The target was a cyclic nucleotide-binding domain-containing protein from Spirochaetota, possibly a single domain of it: MRQIPVKRELMMDELSDTLILQSLSVDELKHIIDICEHWEYEPGESIVTEDSVSPYLYILLEGSVDIMIRGKERENIRVSSVEKGDVFGETSIFVDVRRTASVIARTPIRLVNLSRDPLFTYCKENSKAGLKIFTFIIYSLIHKLSGVNKNLAFERESMVTQEDLERLKHLFPKSLEQILDH

The starting design was a minibinder of 65 residues: MSEEFRKKFFIINVKFYLLLMKVLVEKLGVKPSIENIIKYIDEIDFDEIAEEYLKDIDKLEEEEK

Predicted starting complex, target first:
């Protein structure tokens, strides 16, 4: 793995094509670039290692990664993949998650990462951009929690259990009712 | 930032996300989707709907201190 220089003009174009950042203005996006790190990985390299704490949001710019867990017989099982333009690691924005899954480069990849605390500071200082970014993060989490296979691998990756999913479902109807009554 | 802060921040953002879905349906007459949030982001009156969100964030930051 290798950290590479940020080429601002090219990075602006690539980031503006991602769902998480496409609604940001040019100035908002320039400030995101100031707080991100640009990395490339070779196939087979680990971006996120099992039993580590990694408080980063990752945006995949090129290539694909596999989410891997250890099976009962210590085999590596691919349980999902992340493709160009998508994000991973968004749960660590909200909670410290013990990593029970690894994220492995399947192809040559490029990504940017955003450290949790600089991201929170950015969102405080740029409140409209912050709302746009966190709206997508919440969408991504909800999408992964609902309409997804309720298999063991999802629970290990996100540290979200089936019980947590049921609790979230109860929160959504009640929260929506509160908003609609006003 | 503590883990409790981040969990409360998550709940505040879920509330705001649901409010955006309501605005899409009720004010703009479109399907509630992330694509439509992005498409209509500049037509949403954030000053009107974000006031409670920002107050909740300010309270949360005071509690952290």
């Amino acid at each position: 793995m290798r950290q590479i220089p940020v080429k601002r003009e090219l990075m602006m174009d690539e980031l503006s094509d991602t769902l998480i950042l496409q609604s940001l203005s040019v100035d908002e996006l320039k400030h995101i670039i100031d707080i991100c790190e640009h990395w490339e990985y070779e196939p087979g390299e680990s971006i996120v290692t099992e039993d580590s704490v990694s408080p980063y949001l990752y945006i995949l710019l090129e290539g694909s990664v596999d989410i891997m867990i250890r099976g009962k017989e210590r085999e590596n099982i691919r349980v999902s993949s992340v493709e160009k333009g998508d994000v991973f690691g968004e749960t660590s924005i909200f909670v410290d998650v013990r990593r029970t899954a690894s994220v492995i480069a399947r192809t040559p990849i490029r990504l940017v990462n955003l450290s949790r605390d600089p991201l929170f500071t950015y969102c405080k200082e740029n409140s409209k951009a912050g709302l746009k970014i966190f709206t997508f993060i919440i969408y991504s989490l909800i999408h992964k929690l609902s309409g997804v296979n309720k298999n063991l691998a999802f629970e290990r990756e996100s540290m979200v259990t089936q019980e947590d999913l049921e609790r979230l479902k109860h929160l959504f109807p009640k929260s929506l009712e509160q908003i609609l009554d006003h | 930032m503590s883990e409790e802060f981040r969990k409360k921040f998550f709940i505040i953002n879920v509330k705001f996300y649901l409010l955006l879905m309501k605005v899409l349906v009720e004010k703009l007459g479109v399907k509630p989707s992330i694509e439509n949030i992005i498409k209509y982001i500049d037509e949403i009156d954030f000053d009107e709907i974000a006031e409670e969100y920002l107050k909740d964030i300010d309270k949360l930051e005071e509690e952290e201190k």

The site on the target was mostly helical. It included nonpolar residues such as F94, F120, L131, F134, I138, L171 and F172, and charged ones such as D96, R116, K124, K128 and K132. Nothing was measured in the lab: all structures were computed, and each effect was judged from how a structure predictor rated the interface. The starting design, which could not be placed on the target with confidence, served as the first lead.

## Variant 1: L18V and L28Y

Together, L18V and L28Y in the binder's first helix were predicted to improve binding greatly. The binder now took up a defined position, with V18 against the target's I179, while Y28 made no consistent contact. The small, branched valine may have fitted well there, but neither change was tested alone, so neither could take the credit. This variant became the current lead.

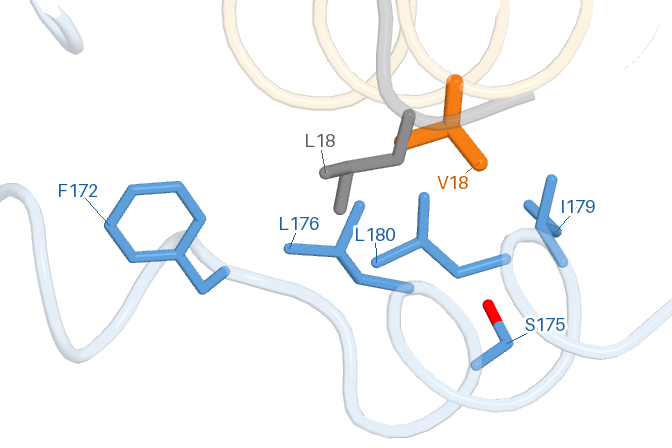
L18V near target F172, L176 and I179, with the old side chain gray, the new one orange and target residues blue. Dashes in these pictures mark polar contacts in a single prediction; a bond that most other predictions lack is treated as absent in the text.

## Variant 2: Y53F

Y53F, in the binder's third helix, was predicted to impair binding severely. The tyrosine had rested against target C123 and L131, and phenylalanine kept only L131. Elsewhere, binder I37 reached target T135, but binder M1, V18 and L20 lost contacts. Removing just a hydroxyl group thus seemed to shift the whole binder, although no hydrogen bond from that group was seen to explain it. The lead kept Y53.

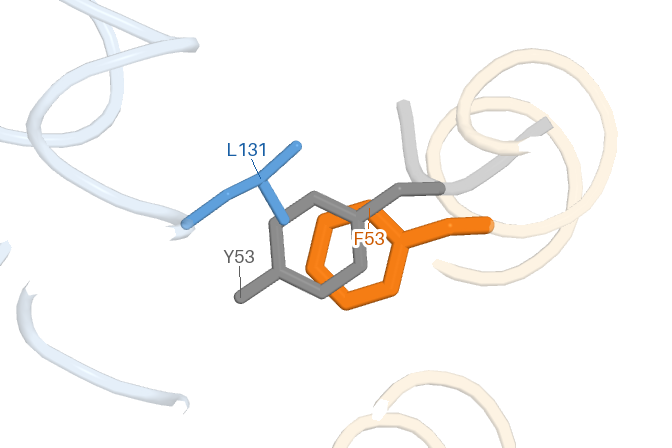
Y53F beside target L131, with the old binder laid onto the new pose.

## Variant 3: L54K

Binding was predicted to improve with L54K, also in the third helix. Leucine had touched target K124, whereas lysine lay against S127. Binder Y53 also reached S127, and binder F9 met target C123. Lysine's flexible chain and charged tip may have suited this polar edge better, letting the nearby rings settle in. The change was carried into the current lead.

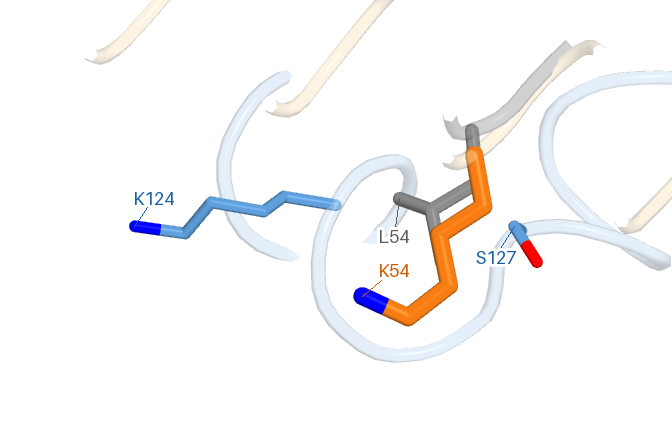
L54K with target K124 and S127.

## Variant 4: K7E

K7E, in the first helix, left predicted binding essentially unchanged. Both side chains leaned on target L171, suggesting that the contact relied on their carbon stems, whatever the charge at the tip. The change was not kept.

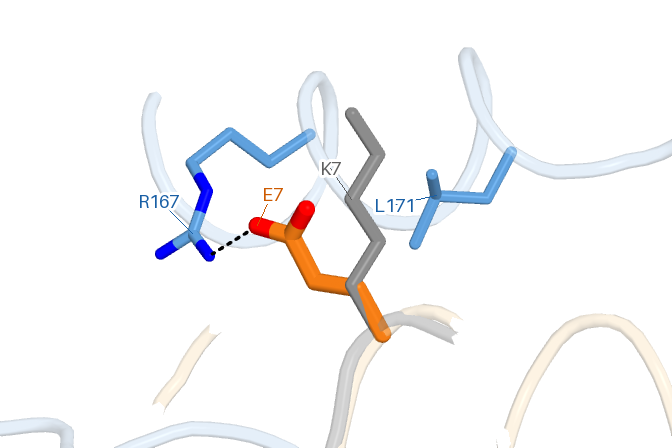
K7E with target R167 and L171.

## Variant 5: F46Y and Y53F

Combining F46Y and Y53F in the third helix was predicted to impair binding sharply. Y46 preserved the phenylalanine's contacts with target K128, L131 and K132. F53 held on to target C123 and L131 but lost S127 and G130. Since Y53F alone had been costly in the earlier lead, it was the likelier cause. Neither change was adopted.

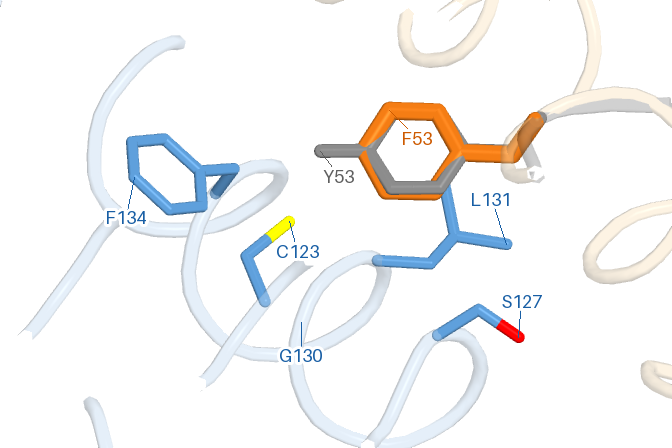
Y53F with target C123, S127, G130 and L131.

## Variant 6: F9L and L20Q

F9L with L20Q, both in the first helix, was predicted to impair binding. L9 still touched target F94, F120 and F134 but no longer reached C123. Q20 traded leucine's packing against target L131 and T135 for a hydrogen bond to T135, and binder Y53 came away from C123 and S127. The new bond apparently did not repay the lost packing, though the blame could not be divided. The current lead stayed.

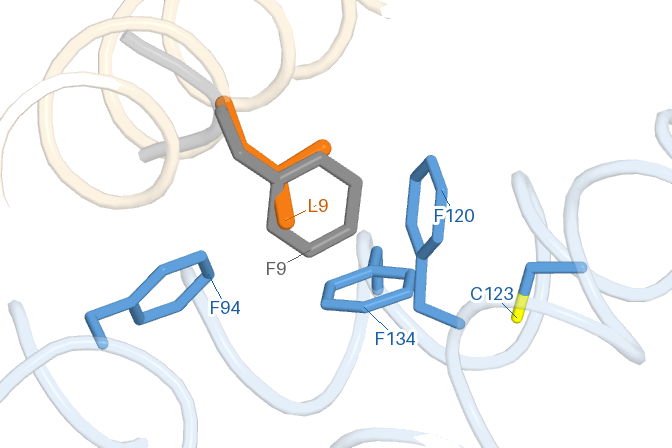
F9L among target F94, F120, C123 and F134.

## Variant 7: F9K

On its own, F9K was predicted to impair binding drastically. The phenylalanine had nestled among target F94, F120, C123 and F134, and with lysine the binder could no longer be placed reliably. Burying a charge among aromatic rings without an acidic partner is expensive, which probably compounded the loss of the ring. F9 was retained.

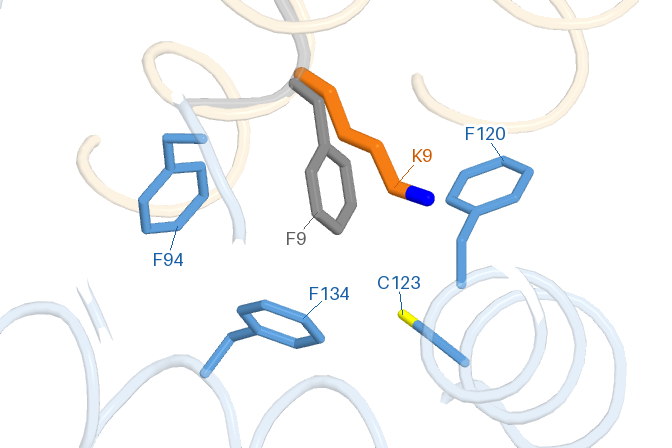
F9K with target F94, F120, C123 and F134, the variant laid onto the earlier design's pose.

## Variant 8: F10M and I57L

F10M in the first helix and I57L in the third made no clear difference to predicted binding. M10 kept target F94, L171 and F172 and exchanged I138 for L168. L57 added target C123 to isoleucine's contacts with F120 and K124. Small gains and losses elsewhere may have balanced out, and both positions remained hydrophobic. The pair was not carried forward.

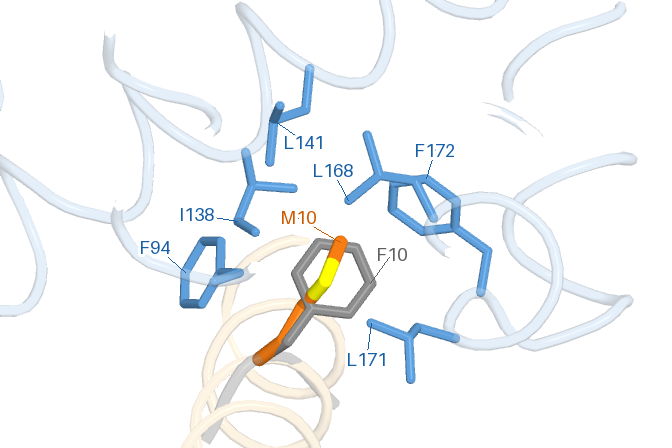
F10M with target F94, I138, L168, L171 and F172.

## Variant 9: I44K

Predicted binding held steady with I44K, in a binder loop. Neither residue touched the target consistently. Nearby, binder E43 formed salt bridges with target K128 and K132, and binder I49 met L131, yet no benefit followed. Exposed salt bridges often add little because water competes for the charges. The lead kept I44.

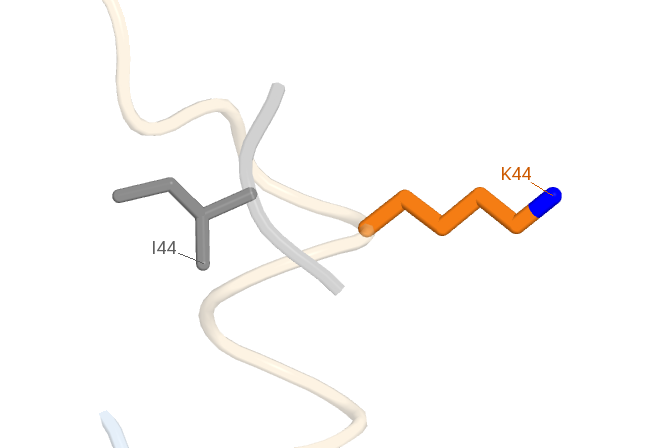
I44K, with the old binder laid onto the new pose and no target residue close enough to draw.

## Variant 10: K7N

K7N was predicted to have little effect on binding. Asparagine touched target L171, as lysine and glutamate had, so positive, negative and neutral side chains all appeared acceptable here. K7 remained.

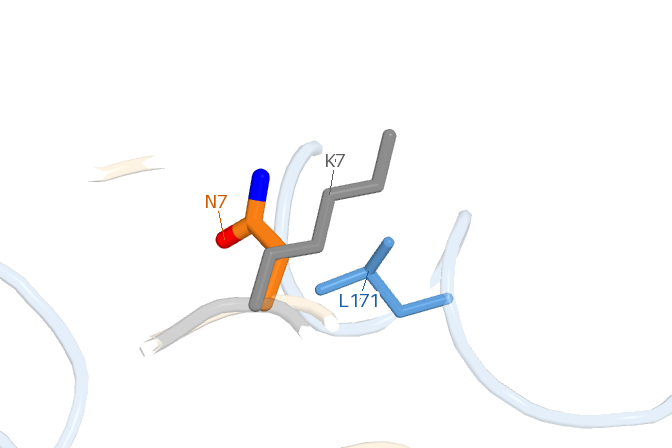
K7N beside target L171.

## Variant 11: E3P and Y53L

E3P in the first helix, paired with Y53L, was predicted to impair binding heavily. E3 had only grazed target R167, while Y53 had spanned C123, S127, G130 and L131. The variant had no dependable placement. Leucine probably could not cover the tyrosine's surface, but proline may also have disturbed the start of the helix. Both were discarded.

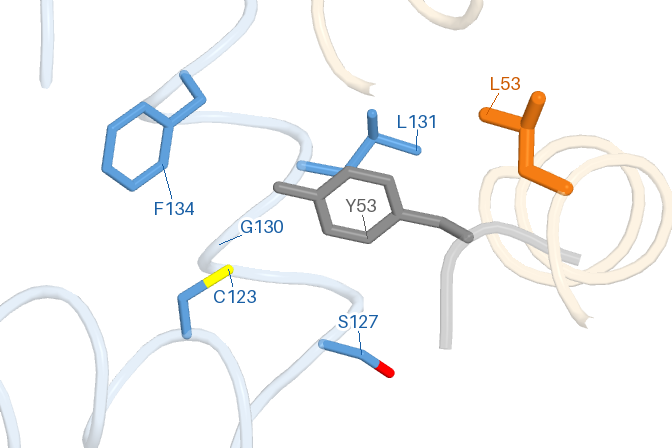
Y53L with target C123, S127, G130 and L131, the variant laid onto the earlier design's pose.

## Variant 12: I41L and Y53N

I41L in the second helix plus Y53N was predicted to impair binding. L41 packed against target K132 and T135, where isoleucine had merely brushed K132, but N53 retained only L131. Binder R6 and F9 both lost interactions with target F94, and binder E3 came close to the like-charged target D96. A small polar group seemed a poor substitute for tyrosine, although the contacts did not explain why this pair cost less than Y53F. The current lead stood.

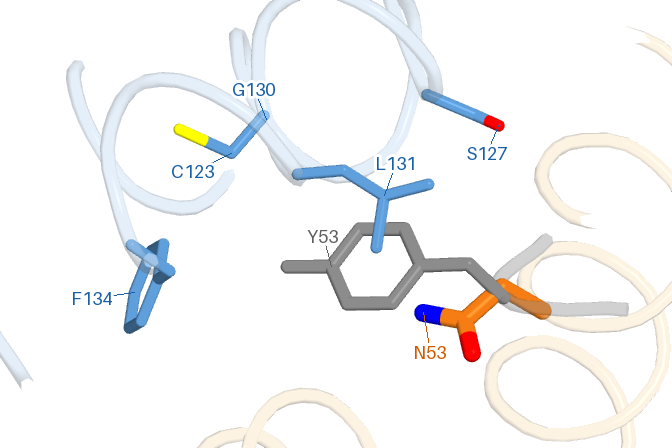
Y53N with target C123, S127, G130 and L131.

## Variant 13: V25S and F46M

With V25S in the first helix and F46M in the third, predicted binding stayed about level. Position 25 had no stable target contact before or after. M46 kept target K128 and L131 and gave up K132, hinting that the ring was dispensable. Neither change was kept.

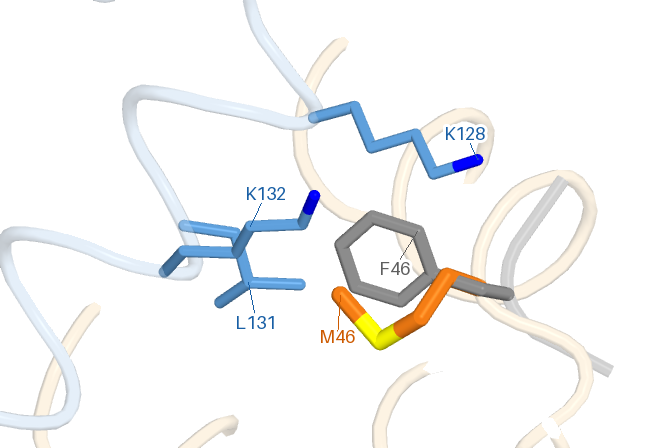
F46M with target K128, L131 and K132.

## Variant 14: F46K

F46K was likewise predicted to leave binding much as it was. Lysine lost all steady contact with target K128, L131 and K132, and the salt bridge to K128 passed from binder D47 to D45. Unlike at position 9, a charge here could presumably turn toward water. The lead kept F46.

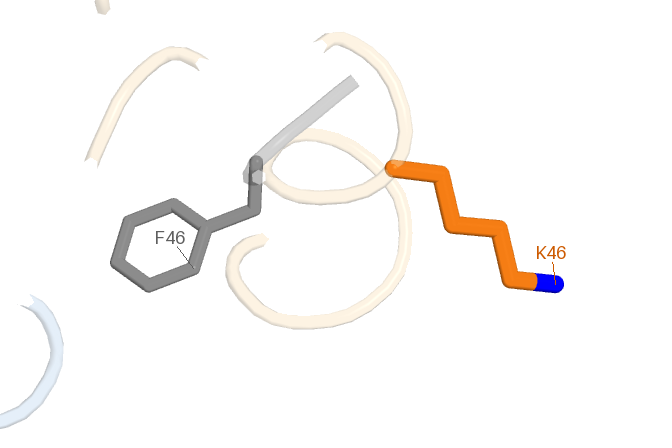
F46K, with the old binder laid onto the new pose and no target residue near enough to show.

## Variant 15: I34W

No appreciable change in binding was predicted for I34W, in the second helix. Tryptophan maintained isoleucine's contacts with target T135, F136 and Y139 and added a hydrogen bond to the backbone of target L19. There appeared to be room for the larger side chain but no reward for it, and I34 stayed.

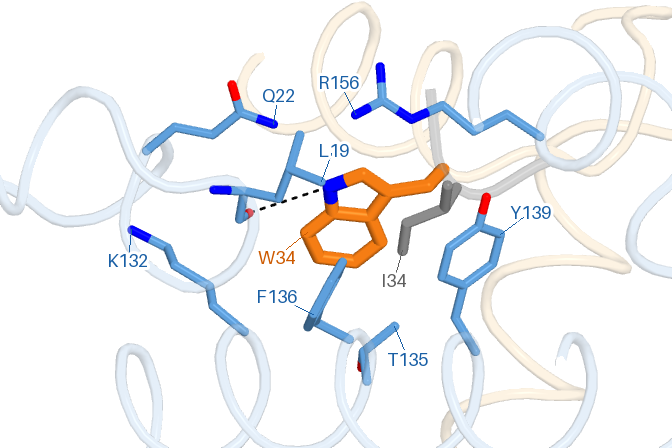
I34W with target L19, T135, F136 and Y139, the old binder laid onto the new pose.

## Variant 16: F9I and Y17L

F9I and Y17L, both in the first helix, were predicted to impair binding strongly. I9 kept target F120 and F134 but lost F94 and C123. Y17 had stretched across target T135, I138, Y139 and I142, of which leucine reached only Y139. Binder F5, L20 and Y53 also lost contacts. Shrinking both aromatic residues probably left the interface underfilled, though their separate costs were unknown. The lead was unchanged.

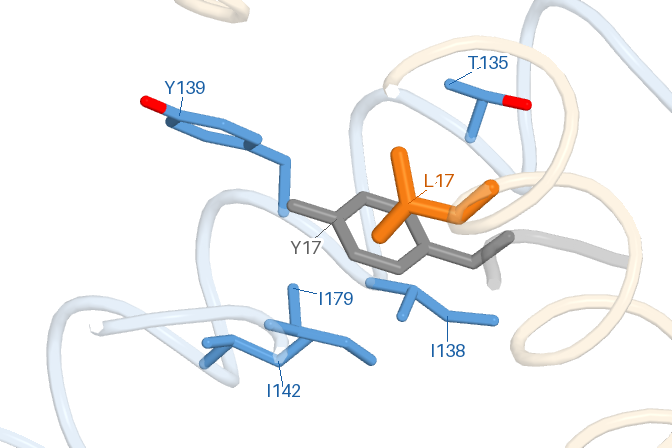
Y17L with target T135, I138, Y139 and I142.

## Variant 17: F10L

F10L, in the first helix, scarcely altered predicted binding. Leucine held target F94 and F172 while releasing I138 and L171. As with methionine, a smaller hydrophobic side chain seemed sufficient. The change was not adopted.

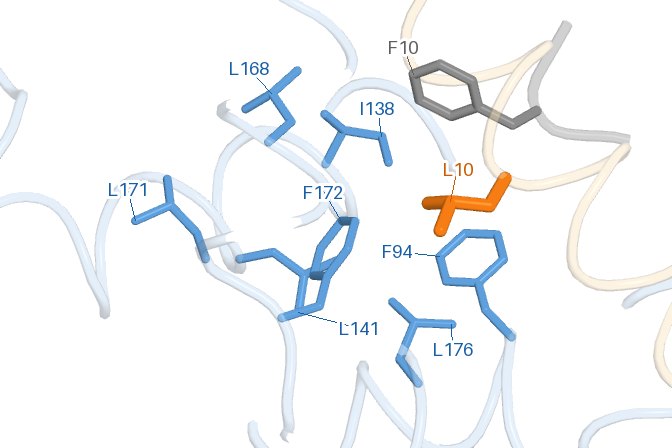
F10L with target F94, I138, L171 and F172.

## What the target wants

The best design was variant 3, carrying L18V, L28Y and L54K. It had a confidently modelled interface and was predicted to bind far better than the start: MSEEFRKKFFIINVKFYVLLMKVLVEKYGVKPSIENIIKYIDEIDFDEIAEEYKKDIDKLEEEEK

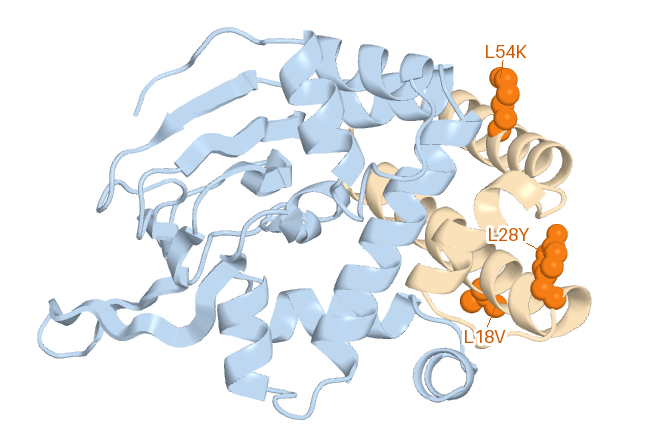
The final complex, with the target pale blue, the binder pale orange and side chains that differ from the start as orange spheres.

The predictions favored aromatic anchors on the binder's first and third helices: F9 among target F94, F120, C123 and F134, and Y53 across C123, S127, G130 and L131. Every variant replacing either fared worse. They also favored lysine over leucine at binder position 54, and V18 with Y28 as a pair. Y17 and L20, along the target helix bearing T135, looked worth keeping, though each was changed only alongside F9.

Binder positions 10 and 34 accepted the other hydrophobic residues tried, while 7, 44 and 46 tolerated even changes of charge. Extra peripheral salt bridges and hydrogen bonds brought no predicted gain. Above all, the predictions argued against a charge at position 9, the loss of the hydroxyl at 53, and trimming the aromatic rings at the heart of the interface.